The target is deoxyuridine 5'-triphosphate nucleotidohydrolase from spider mites (Tetranychidae).

Target sequence: MISALYFTKCYVDVTTPDRATARSIGFDLSSYEDLVLQPQKIAVVKTGITVKPPDGTYVRLASRSGLASKGIVVQGGVIDPDYTGEIKVILQNFSENNLIIKKGMRIAQMIIEKAEIPHLVELSKLPSTPLEEHADNRGERGFGSSGI

Starting binder sequence: QLLTDIELAEHIADEAIESGPEYTGGEMFQNVIDKHGDRMTPDQLAFVRKNKERFKDDPNWRKDVLDFLFDLQKELLADPDADEDDRRRRQ

Backbone model:
């Protein structure tokens, strides 16, 4: 089975996300806006992209290292897998210089990451060893290792 | 103290952003000279005066100046977008 990231374009002339090389982890995301991000400011930048990641994954928006080394970082960036809206990038400029952003400029990357969405369960104390409900040795042993 | 080229580019960007809709490109660059000219080297002042003439009659000067500054941003920061991804992958 081939894993796929599905995407749509919200507008005309949206830049398609792309891996820079075949071994790239992330897909580059481009701005759909012209703006100047002034020193010490934050902006929410449109990308024109919506996504549907593979089951069991979510999209994490991450900084591009070249921009991060110049003080331009992505904030937030957790895209829940049921989010169907346009991906927007929160950029913060920690530098003392303006960053001029033009439509089509690569401003972030999407990394597809596996993540569990577990039920939240409260216990009176944490077990001393992992809860081992993944083997056929459940029942008495399941309580004996650590207990609730 | 004299401006660096990066600082001059920043003052031009700030003035272009802050200029109201009634300003011409010529007036914007003249404001940069008026505000910061005493800190410019002769080469920097000549650069600003050249660009004042370049943009003074441009009816779309704000967009054109920001496009020009974007290209200058790449030169001053030595950070072309295409090479940035290659460096990231090697890290």
């Amino acid at each position: 089975m081939i894993s796929a990231l599905y995407f749509t374009k919200c507008y005309v002339d949206v830049t398609t996300p792309d891996r820079a090389t075949a071994r790239s982890i992330g897909f580059d995301l481009s701005s759909y806006e012209d703006l100047v991000l002034q020193p010490q400011k934050i902006a929410v930048v449109k990308t024109g992209i919506t996504v549907k990641p593979p089951d069991g994954t979510y999209v994490r928006l991450a900084s591009r290292s070249g921009l991060a080394s110049k003080g331009i970082v992505v904030q937030g960036g957790v895209i829940d897998p049921d989010y169907t809206g346009e991906i927007k990038v929160i950029l913060q400029n920690f530098s003392e210089n303006n960053l001029i952003i033009k439509k089509g400029m690569r401003i972030a990357q999407m990394i597809i990451e596996k993540a569990e969405i577990p039920h939240l369960v409260e216990l009176s104390k944490l077990p001393s060893t992992p809860l081992e409900e993944h083997a056929d040795n459940r029942g008495e042993r399941g309580f004996g290792s650590s207990g609730i | 103290q004299l401006l660096t080229d990066i600082e001059l580019a920043e003052h031009i960007a700030d003035e272009a952003i802050e200029s109201g809709p009634e300003y011409t490109g010529g007036e914007m660059f003249q404001n940069v000279i008026d505000k910061h000219g005493d800190r410019m080297t002769p080469d920097q002042l000549a650069f600003v005066r050249k660009n004042k003439e370049r943009f003074k009659d441009d009816p779309n000067w704000r967009k054109d100046v920001l496009d020009f500054l974007f290209d200058l941003q790449k030169e001053l920061l030595a950070d072309p977008d295409a090479d940035e991804d290659d460096r990231r992958r090697r890290q």

None of these binders was made or assayed, so every structure and every effect on binding is a prediction.

With p.Asp14His, the binder is predicted to bind more weakly than the starting design. Asp14, on binder helix 1, hydrogen-bonds to target Asn98. The histidine variant cannot be placed reliably on the target, so its contacts are unknown. A bulkier, mostly neutral ring may be a poor substitute for the carboxylate. The starting design remains the template, the best design so far, on which each new one is built.

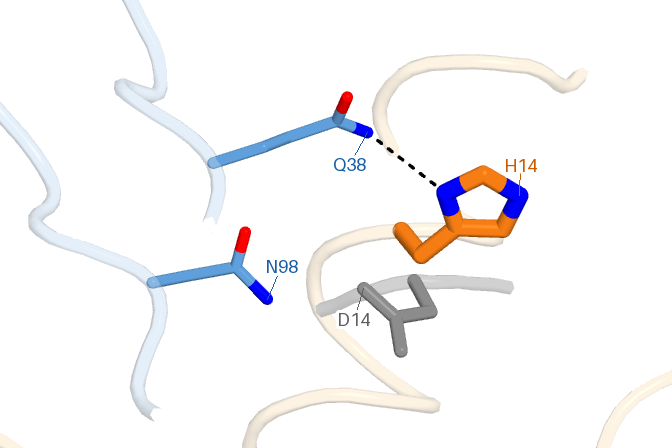
The site of p.Asp14His, with the old side chain in gray, the new one in orange, and target Gln38 and Asn98 in blue. Each close-up shows one of several predicted models, with close polar atoms joined by dashes; the text counts only contacts that most of the models share.

The design p.Ile6Gln + p.Glu10Asn is a better predicted binder and becomes the template. Binder Ile6 only grazes target Asn97, whereas Gln6 rests against it. Binder Asn10 keeps the glutamate's hydrogen bond to the backbone of target Asn98, bonds to that residue through its own backbone, and adds a bond to target Asn97. The binder shifts, and its Asp14 gains a hydrogen bond to target Gln38. Amides both donate and accept hydrogen bonds, which may suit this asparagine-bearing loop, but the design does not separate the mutations.

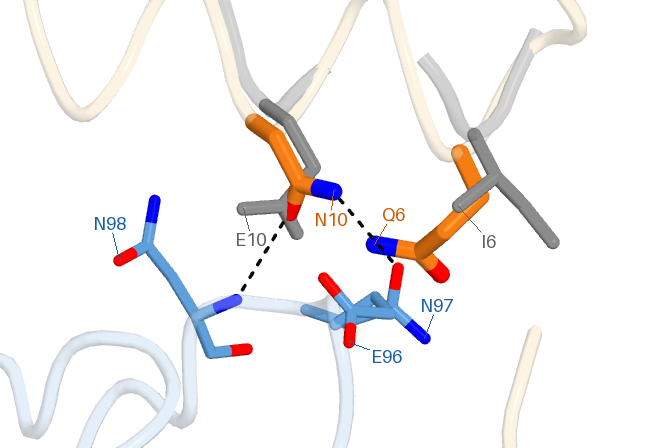
The mutations p.Ile6Gln + p.Glu10Asn with target Glu96, Asn97 and Asn98.

Predicted affinity is much lower with p.Gln6Thr + p.Gln73Ser, and the template stands. In the template, binder Gln6 lies against target Asn97, while Gln73, on binder helix 4, contacts target Ile100 and hydrogen-bonds to its backbone. No dependable arrangement emerges for the variant. Serine is probably too short to make that backbone bond, although the threonine may share the blame.

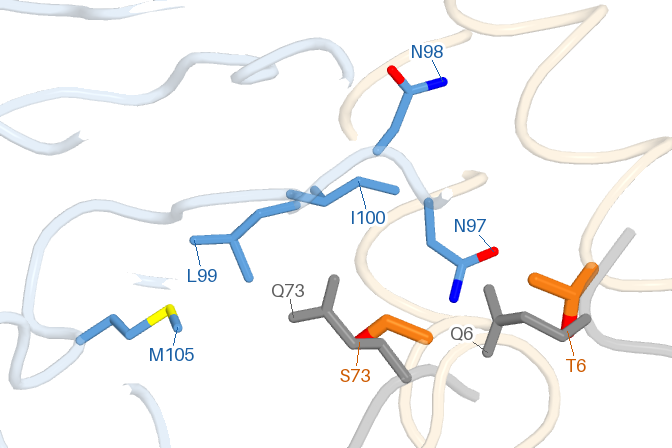
The mutations p.Gln6Thr + p.Gln73Ser with target Asn97, Asn98, Leu99, Ile100 and Met105.

The mutation p.Ala9Phe is expected to help greatly and is carried forward. Binder Ala9 makes no lasting contact with the target, but the phenyl ring reaches target Ile100. The binder also resettles, bringing its Ala13 against target Asn98. As a single mutation, this one owns the gain. Added hydrophobic bulk is the likely cause, either by covering nonpolar surface or by changing how helix 1 sits.

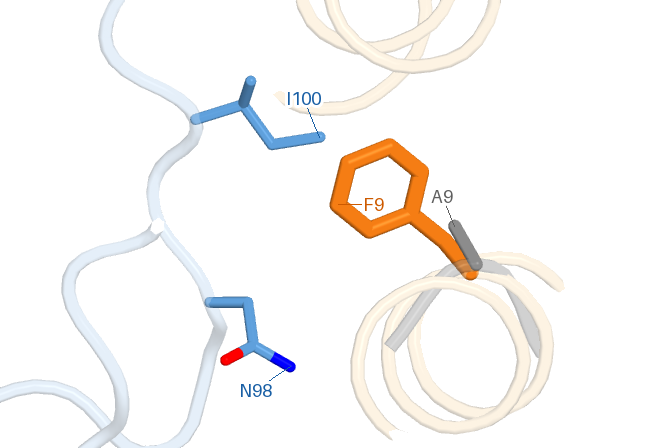
The site of p.Ala9Phe beside target Asn98 and Ile100.

With p.Glu18Thr + p.Arg88Gln, predicted affinity is about the same, and neither mutation is kept. Binder Glu18 brushes target Gln38, and Arg88, in the binder's C-terminal loop, brushes target Thr21. Neither replacement holds a contact. The binder moves and loses the hydrogen bond from its Asp14 to target Gln38, which suggests that these peripheral interactions contribute little.

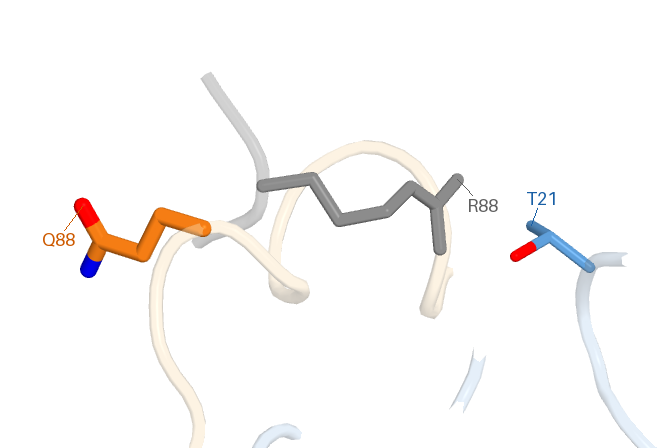
A close view of p.Arg88Gln and target Thr21.

The design p.Ile17Val + p.Phe70Tyr is predicted to bind more tightly and is the new template. Binder Val17 stays against target Val36 but gives up the isoleucine's contact with target Gln38. Binder Tyr70 covers target Ile100, Lys102 and Met105, just as phenylalanine does. The new contacts appear at binder Leu66, which now meets target Asp34, Leu35 and Ile100. The benefit may therefore come indirectly, through a closer fit of helix 4, and cannot be assigned to either mutation.

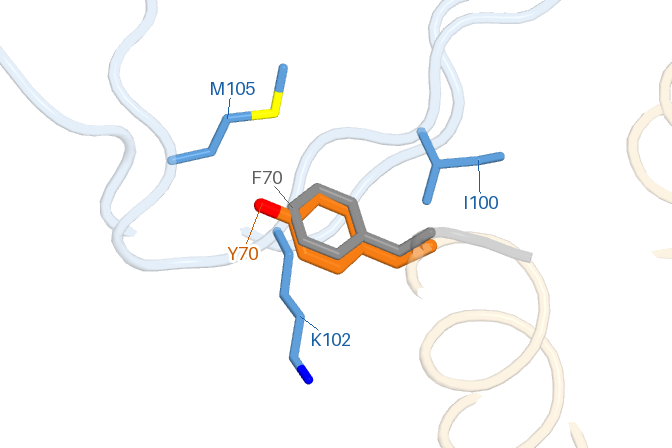
The site of p.Phe70Tyr with target Ile100, Lys102 and Met105.

The mutation p.Arg88Val is computed to be neutral, so the template is unchanged. Arginine and valine at this binder position both only skim target Ala20 and Thr21. Since a long cation and a small hydrophobe serve about equally, the side chain probably has little role in binding.

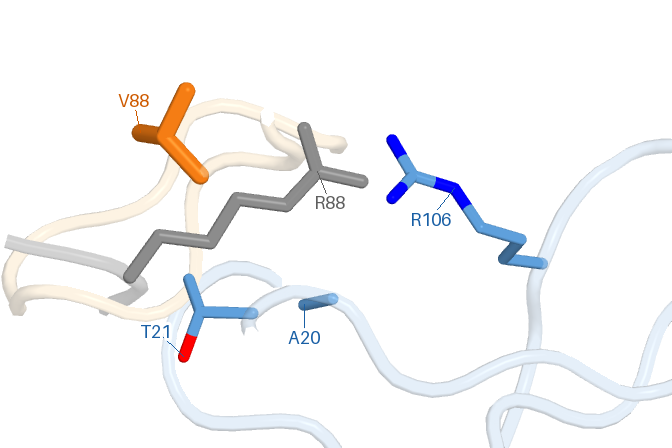
A close view of p.Arg88Val with target Ala20, Thr21 and Arg106.

The design p.Gln73Phe + p.Glu84Asp is a far poorer predicted binder and is set aside. It yields no trustworthy model of the complex. In the template, binder Glu84 has no stable target contact, whereas binder Gln73 hydrogen-bonds to the backbone of target Ile100, something a phenyl ring cannot do. Both designs that replace Gln73 suffer badly, which points to this bond, though each also carries a second mutation.

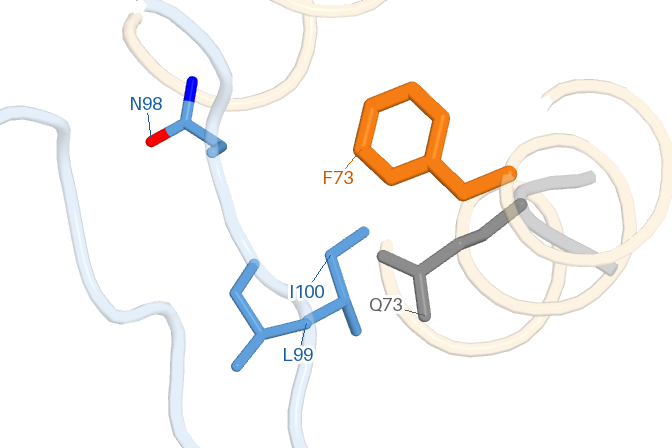
The site of p.Gln73Phe with target Asn98, Leu99 and Ile100.

The pair p.Tyr70Glu + p.Arg87Ser is expected to hurt and is not adopted. Binder Glu70 still touches target Lys102 but loses the ring's contacts with target Ile100 and Met105. Binder position 87 has no steady partner before or after. As the binder shifts, its Phe9 reaches target Asn98 and its Leu66 trades target Leu35 for Lys102. Lost aromatic cover over a nonpolar patch is the likelier cause, and the glutamate forms no salt bridge to the lysine in return.

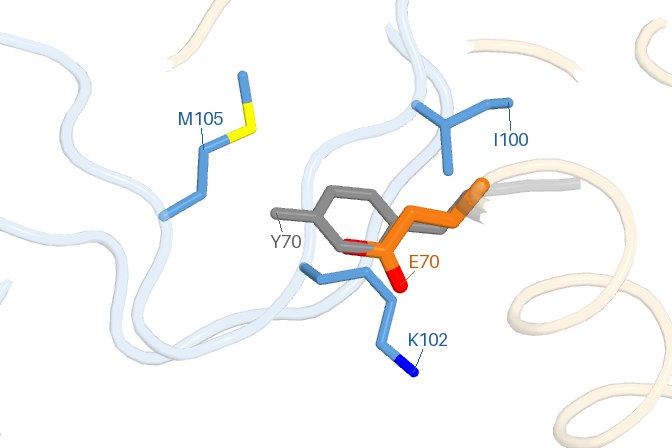
The mutation p.Tyr70Glu beside target Ile100, Lys102 and Met105.

Predicted affinity is higher with p.Ala16Phe + p.Ala78Gly, and both enter the template. Neither alanine engages the target consistently. Binder Phe16 now leans on target Val36, and binder Gly78 lightly touches target Lys70. The backbones of binder Leu77 and Pro80 gain hydrogen bonds to target Lys70 and Arg64, respectively. Binder Phe9 also reaches target Asn98, binder Asp67 no longer sits near the like-charged target Asp34, and binder Leu66 loses target Leu35. Extra hydrophobic contact, a more pliable loop, or both could explain the gain.

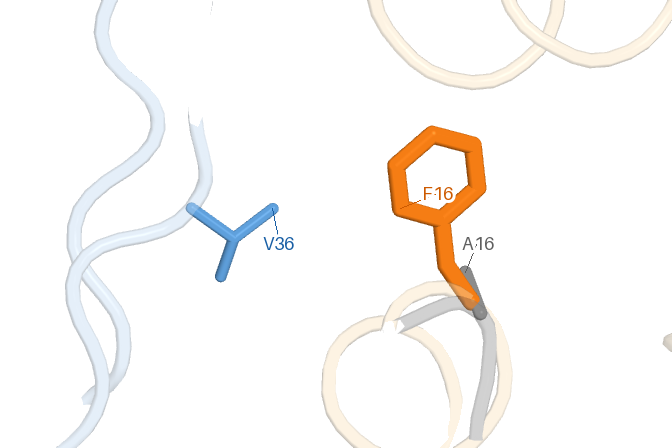
A close view of p.Ala16Phe and target Val36.

The mutation p.Gln6Ile, which restores the starting residue, is computed to be favorable and joins the template. Binder Gln6 lies against target Asn97 and hydrogen-bonds to it, while isoleucine hardly reaches it, so the local contacts do not explain the result. Elsewhere, binder Asn10 gains a hydrogen bond to target Asn98 and binder Leu66 picks up target Leu35 and Lys102, though binder Leu77 loses its bond to target Lys70. The result suggests that Asn10 drives the earlier gain from p.Ile6Gln + p.Glu10Asn, with the caution that the surrounding sequence now differs.

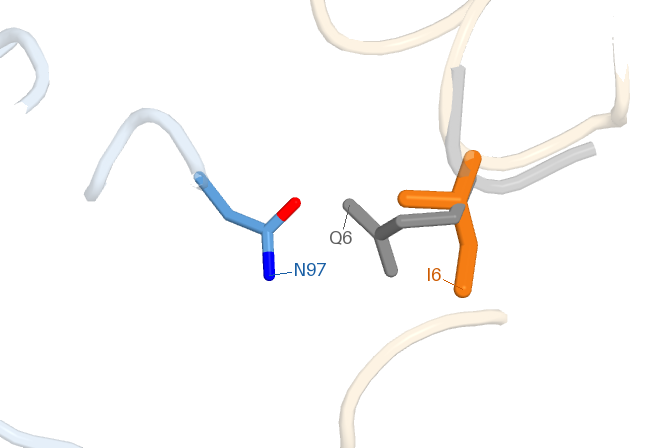
The site of p.Gln6Ile next to target Asn97.

With p.Asn10Thr + p.Leu69Val, the binder is predicted to bind far more weakly, and the template is retained. Binder Asn10 makes a network of hydrogen bonds with target Asn97 and Asn98, of which threonine keeps only the bond from its own backbone to Asn98. Binder Val69 still contacts target Ile100, as leucine does, but binder Leu66 loses target Leu35 and Lys102. The broken polar network is the most evident explanation, although the smaller valine may also loosen the packing.

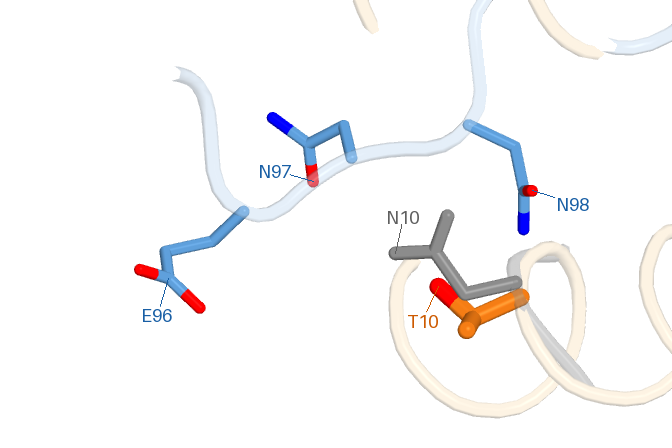
The mutation p.Asn10Thr with target Glu96, Asn97 and Asn98.

The mutation p.Phe16Leu leaves predicted affinity essentially unchanged, and Phe16 stays. Leucine makes only glancing contact with target Val36, where the ring sits firmly. Binder Lys63 gains contact with target Asp34 and binder Leu77 regains its backbone bond to target Lys70, while binder Asp67 comes near the negative charge of target Asp34. These changes may offset one another, and an aromatic ring does not seem essential here.

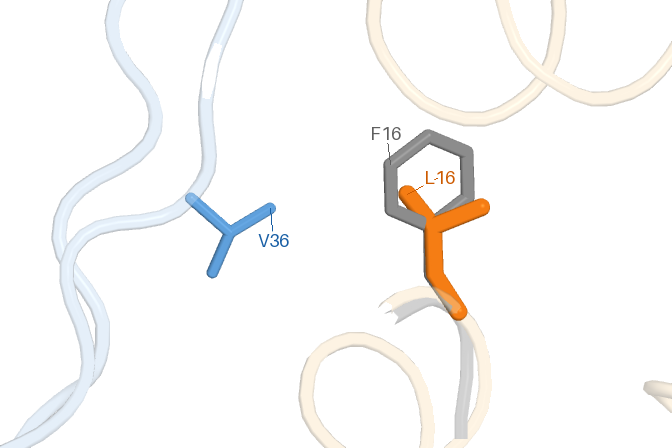
A close view of p.Phe16Leu and target Val36.

The design p.Asp67Gly + p.Arg90Glu is predicted to bind about as well as the template and does not replace it. Glycine removes the salt bridge from binder Asp67 to target Lys102. Binder Glu90 just reaches target Ser65, where arginine has no regular contact. Binder Lys63 is no longer close to the like-charged target Lys102, and a backbone hydrogen bond is gained at binder Leu77 as another is lost at Ala82. The salt bridge appears either to be worth little or to be compensated.

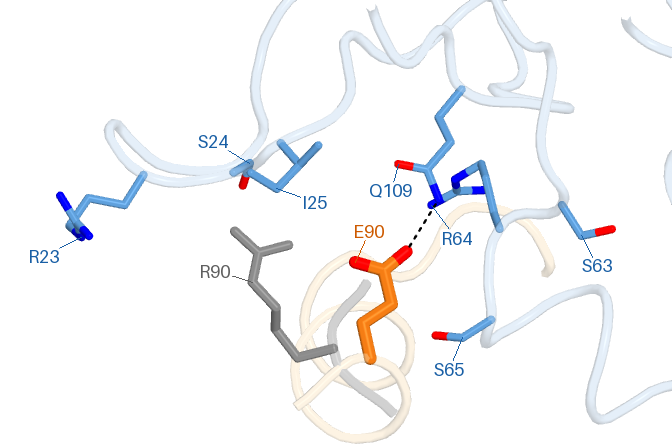
The site of p.Arg90Glu among target residues including Arg23, Arg64, Ser65 and Gln109.

The mutation p.Phe9Leu is expected neither to help nor to hurt, so Phe9 is retained. The binder's ring contacts target Asn98 and Ile100, while leucine keeps no persistent target contact. The contacts do not explain this tolerance, given the large predicted gain of phenylalanine over alanine. Position 9 may chiefly need a sizeable hydrophobic side chain, perhaps to support the binder's own helices.

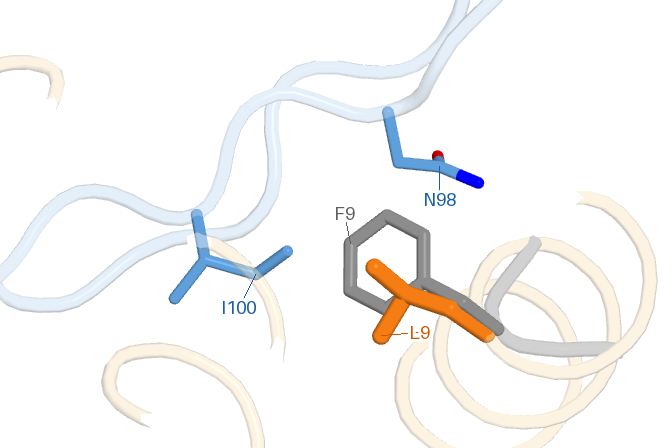
The mutation p.Phe9Leu beside target Asn98 and Ile100.

With p.Leu66Ile, the design is a comparable predicted binder, and the template keeps leucine. Both side chains sit against target Asp34, Leu35 and Ile100, but only leucine extends to target Lys102. The site seems to accept either branching pattern in an aliphatic residue of this size.

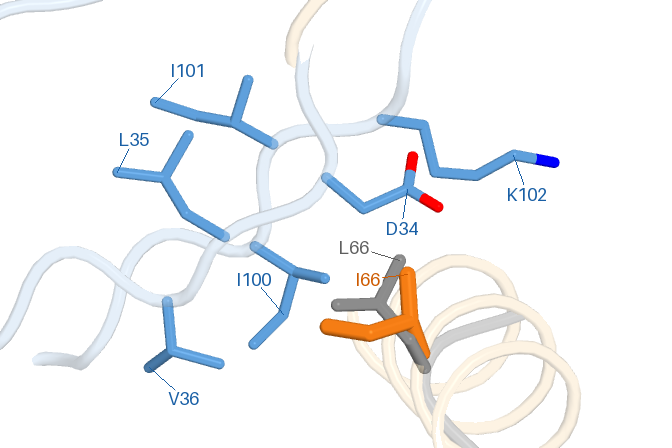
The site of p.Leu66Ile with target Asp34, Leu35, Val36, Ile100, Ile101 and Lys102.

The mutation p.Asp67Pro has no clear effect on predicted affinity and is not taken up. Proline gives up the salt bridge to target Lys102. Binder Lys63 loses both its salt bridge to target Asp34 and its unfavorable proximity to target Lys102. As with glycine, the charge at binder position 67 looks dispensable, although proline generally strains a helix and could carry a folding cost that is not evident here.

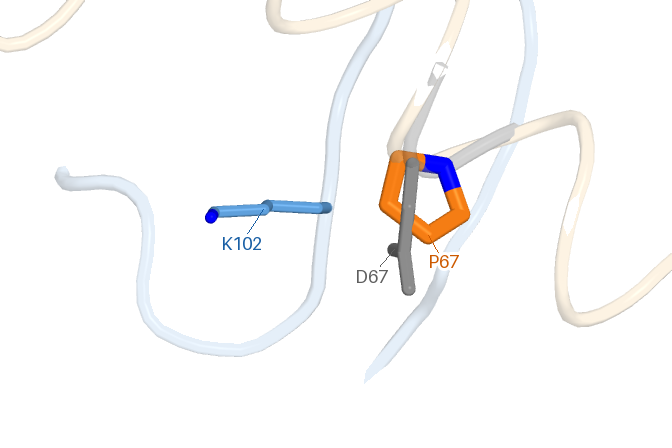
A close view of p.Asp67Pro and target Lys102.

Predicted affinity holds steady with p.Asp81Glu, and the template keeps aspartate. In the binder's loop, either acid lies against target Met105 and Arg106 and forms a salt bridge and backbone hydrogen bonds with Arg106. Glutamate exchanges the salt bridge to target Arg64 for a bond from its own backbone, while binder Leu66, Tyr70 and Ala82 shed some contact. Either length of acid appears to suit this arginine-rich patch.

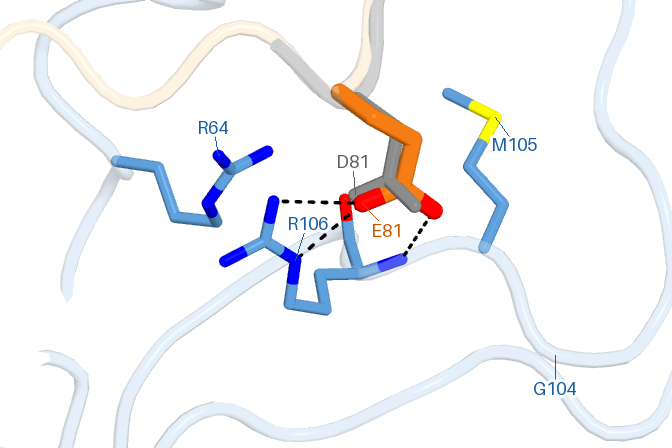
The mutation p.Asp81Glu with target Arg64, Gly104, Met105 and Arg106.

The pair p.Leu66Ile + p.Leu77Met is computed to be neutral and leaves the template as it is. Binder Ile66 again keeps target Asp34, Leu35 and Ile100 while losing Lys102. Binder Met77 rests on target Asn97 just as leucine does. Both swaps preserve nonpolar character and approximate size, which probably accounts for the tolerance.

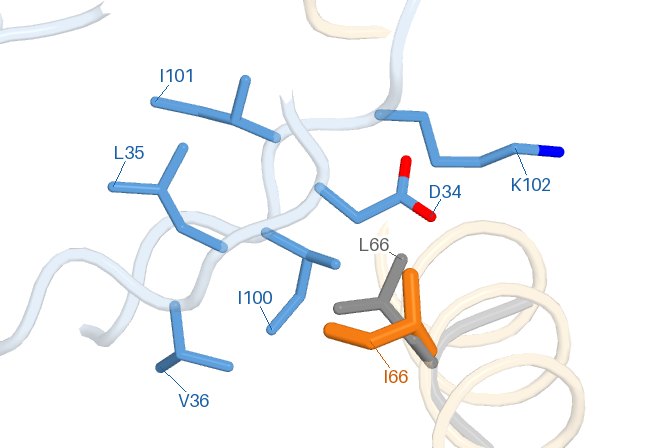
A close view of p.Leu66Ile among target Asp34, Leu35, Val36, Ile100, Ile101 and Lys102.

The best design overall is the template reached with p.Gln6Ile. Relative to the start, it carries p.Ala9Phe + p.Glu10Asn + p.Ala16Phe + p.Ile17Val + p.Phe70Tyr + p.Ala78Gly. It is predicted to bind far more tightly than the starting design, and its interface is modelled with confidence.

Final binder sequence: QLLTDIELFNHIADEFVESGPEYTGGEMFQNVIDKHGDRMTPDQLAFVRKNKERFKDDPNWRKDVLDFLYDLQKELLGDPDADEDDRRRRQ

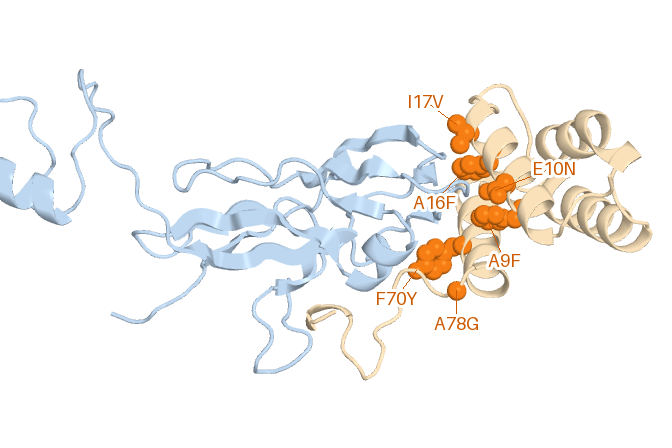
The whole final complex, with the target in pale blue, the binder in pale orange, and the side chains that differ from the start as orange spheres.

The predictions favor a binder that surrounds target Ile100 and Val36 with hydrophobic side chains and places well-matched hydrogen bonds alongside. Binder Phe9, Leu66, Leu69 and Tyr70 gather around Ile100, while binder Phe16 and Val17 cover Val36. A large hydrophobe at binder position 9 gives the strongest predicted gain traceable to one mutation. Exact shape matters less, since leucine serves at 9 or 16 and isoleucine at 66. Position 70 appears best served by an aromatic ring spanning target Ile100, Lys102 and Met105.

The central polar positions look less forgiving. The favored set on the binder is Asn10 against target Asn97 and Asn98, Asp14 against target Asn98, and Gln73 against the backbone of target Ile100, although the evidence for positions 10 and 73 comes from paired mutations. In the binder's loop, either acid at position 81 suits target Arg64 and Arg106, and glycine at 78 may help the chain settle there.

The predictions argue against alanine at binder position 9, histidine at 14 and glutamine in place of Ile6. With less certainty, they also disfavor replacing Gln73, putting glutamate at 70, or combining Thr10 with Val69. The mutations tried at binder positions 18, 67, 88 and 90 make little computed difference, so these charges deserve less attention than the hydrophobic cluster and the hydrogen bonds beside it.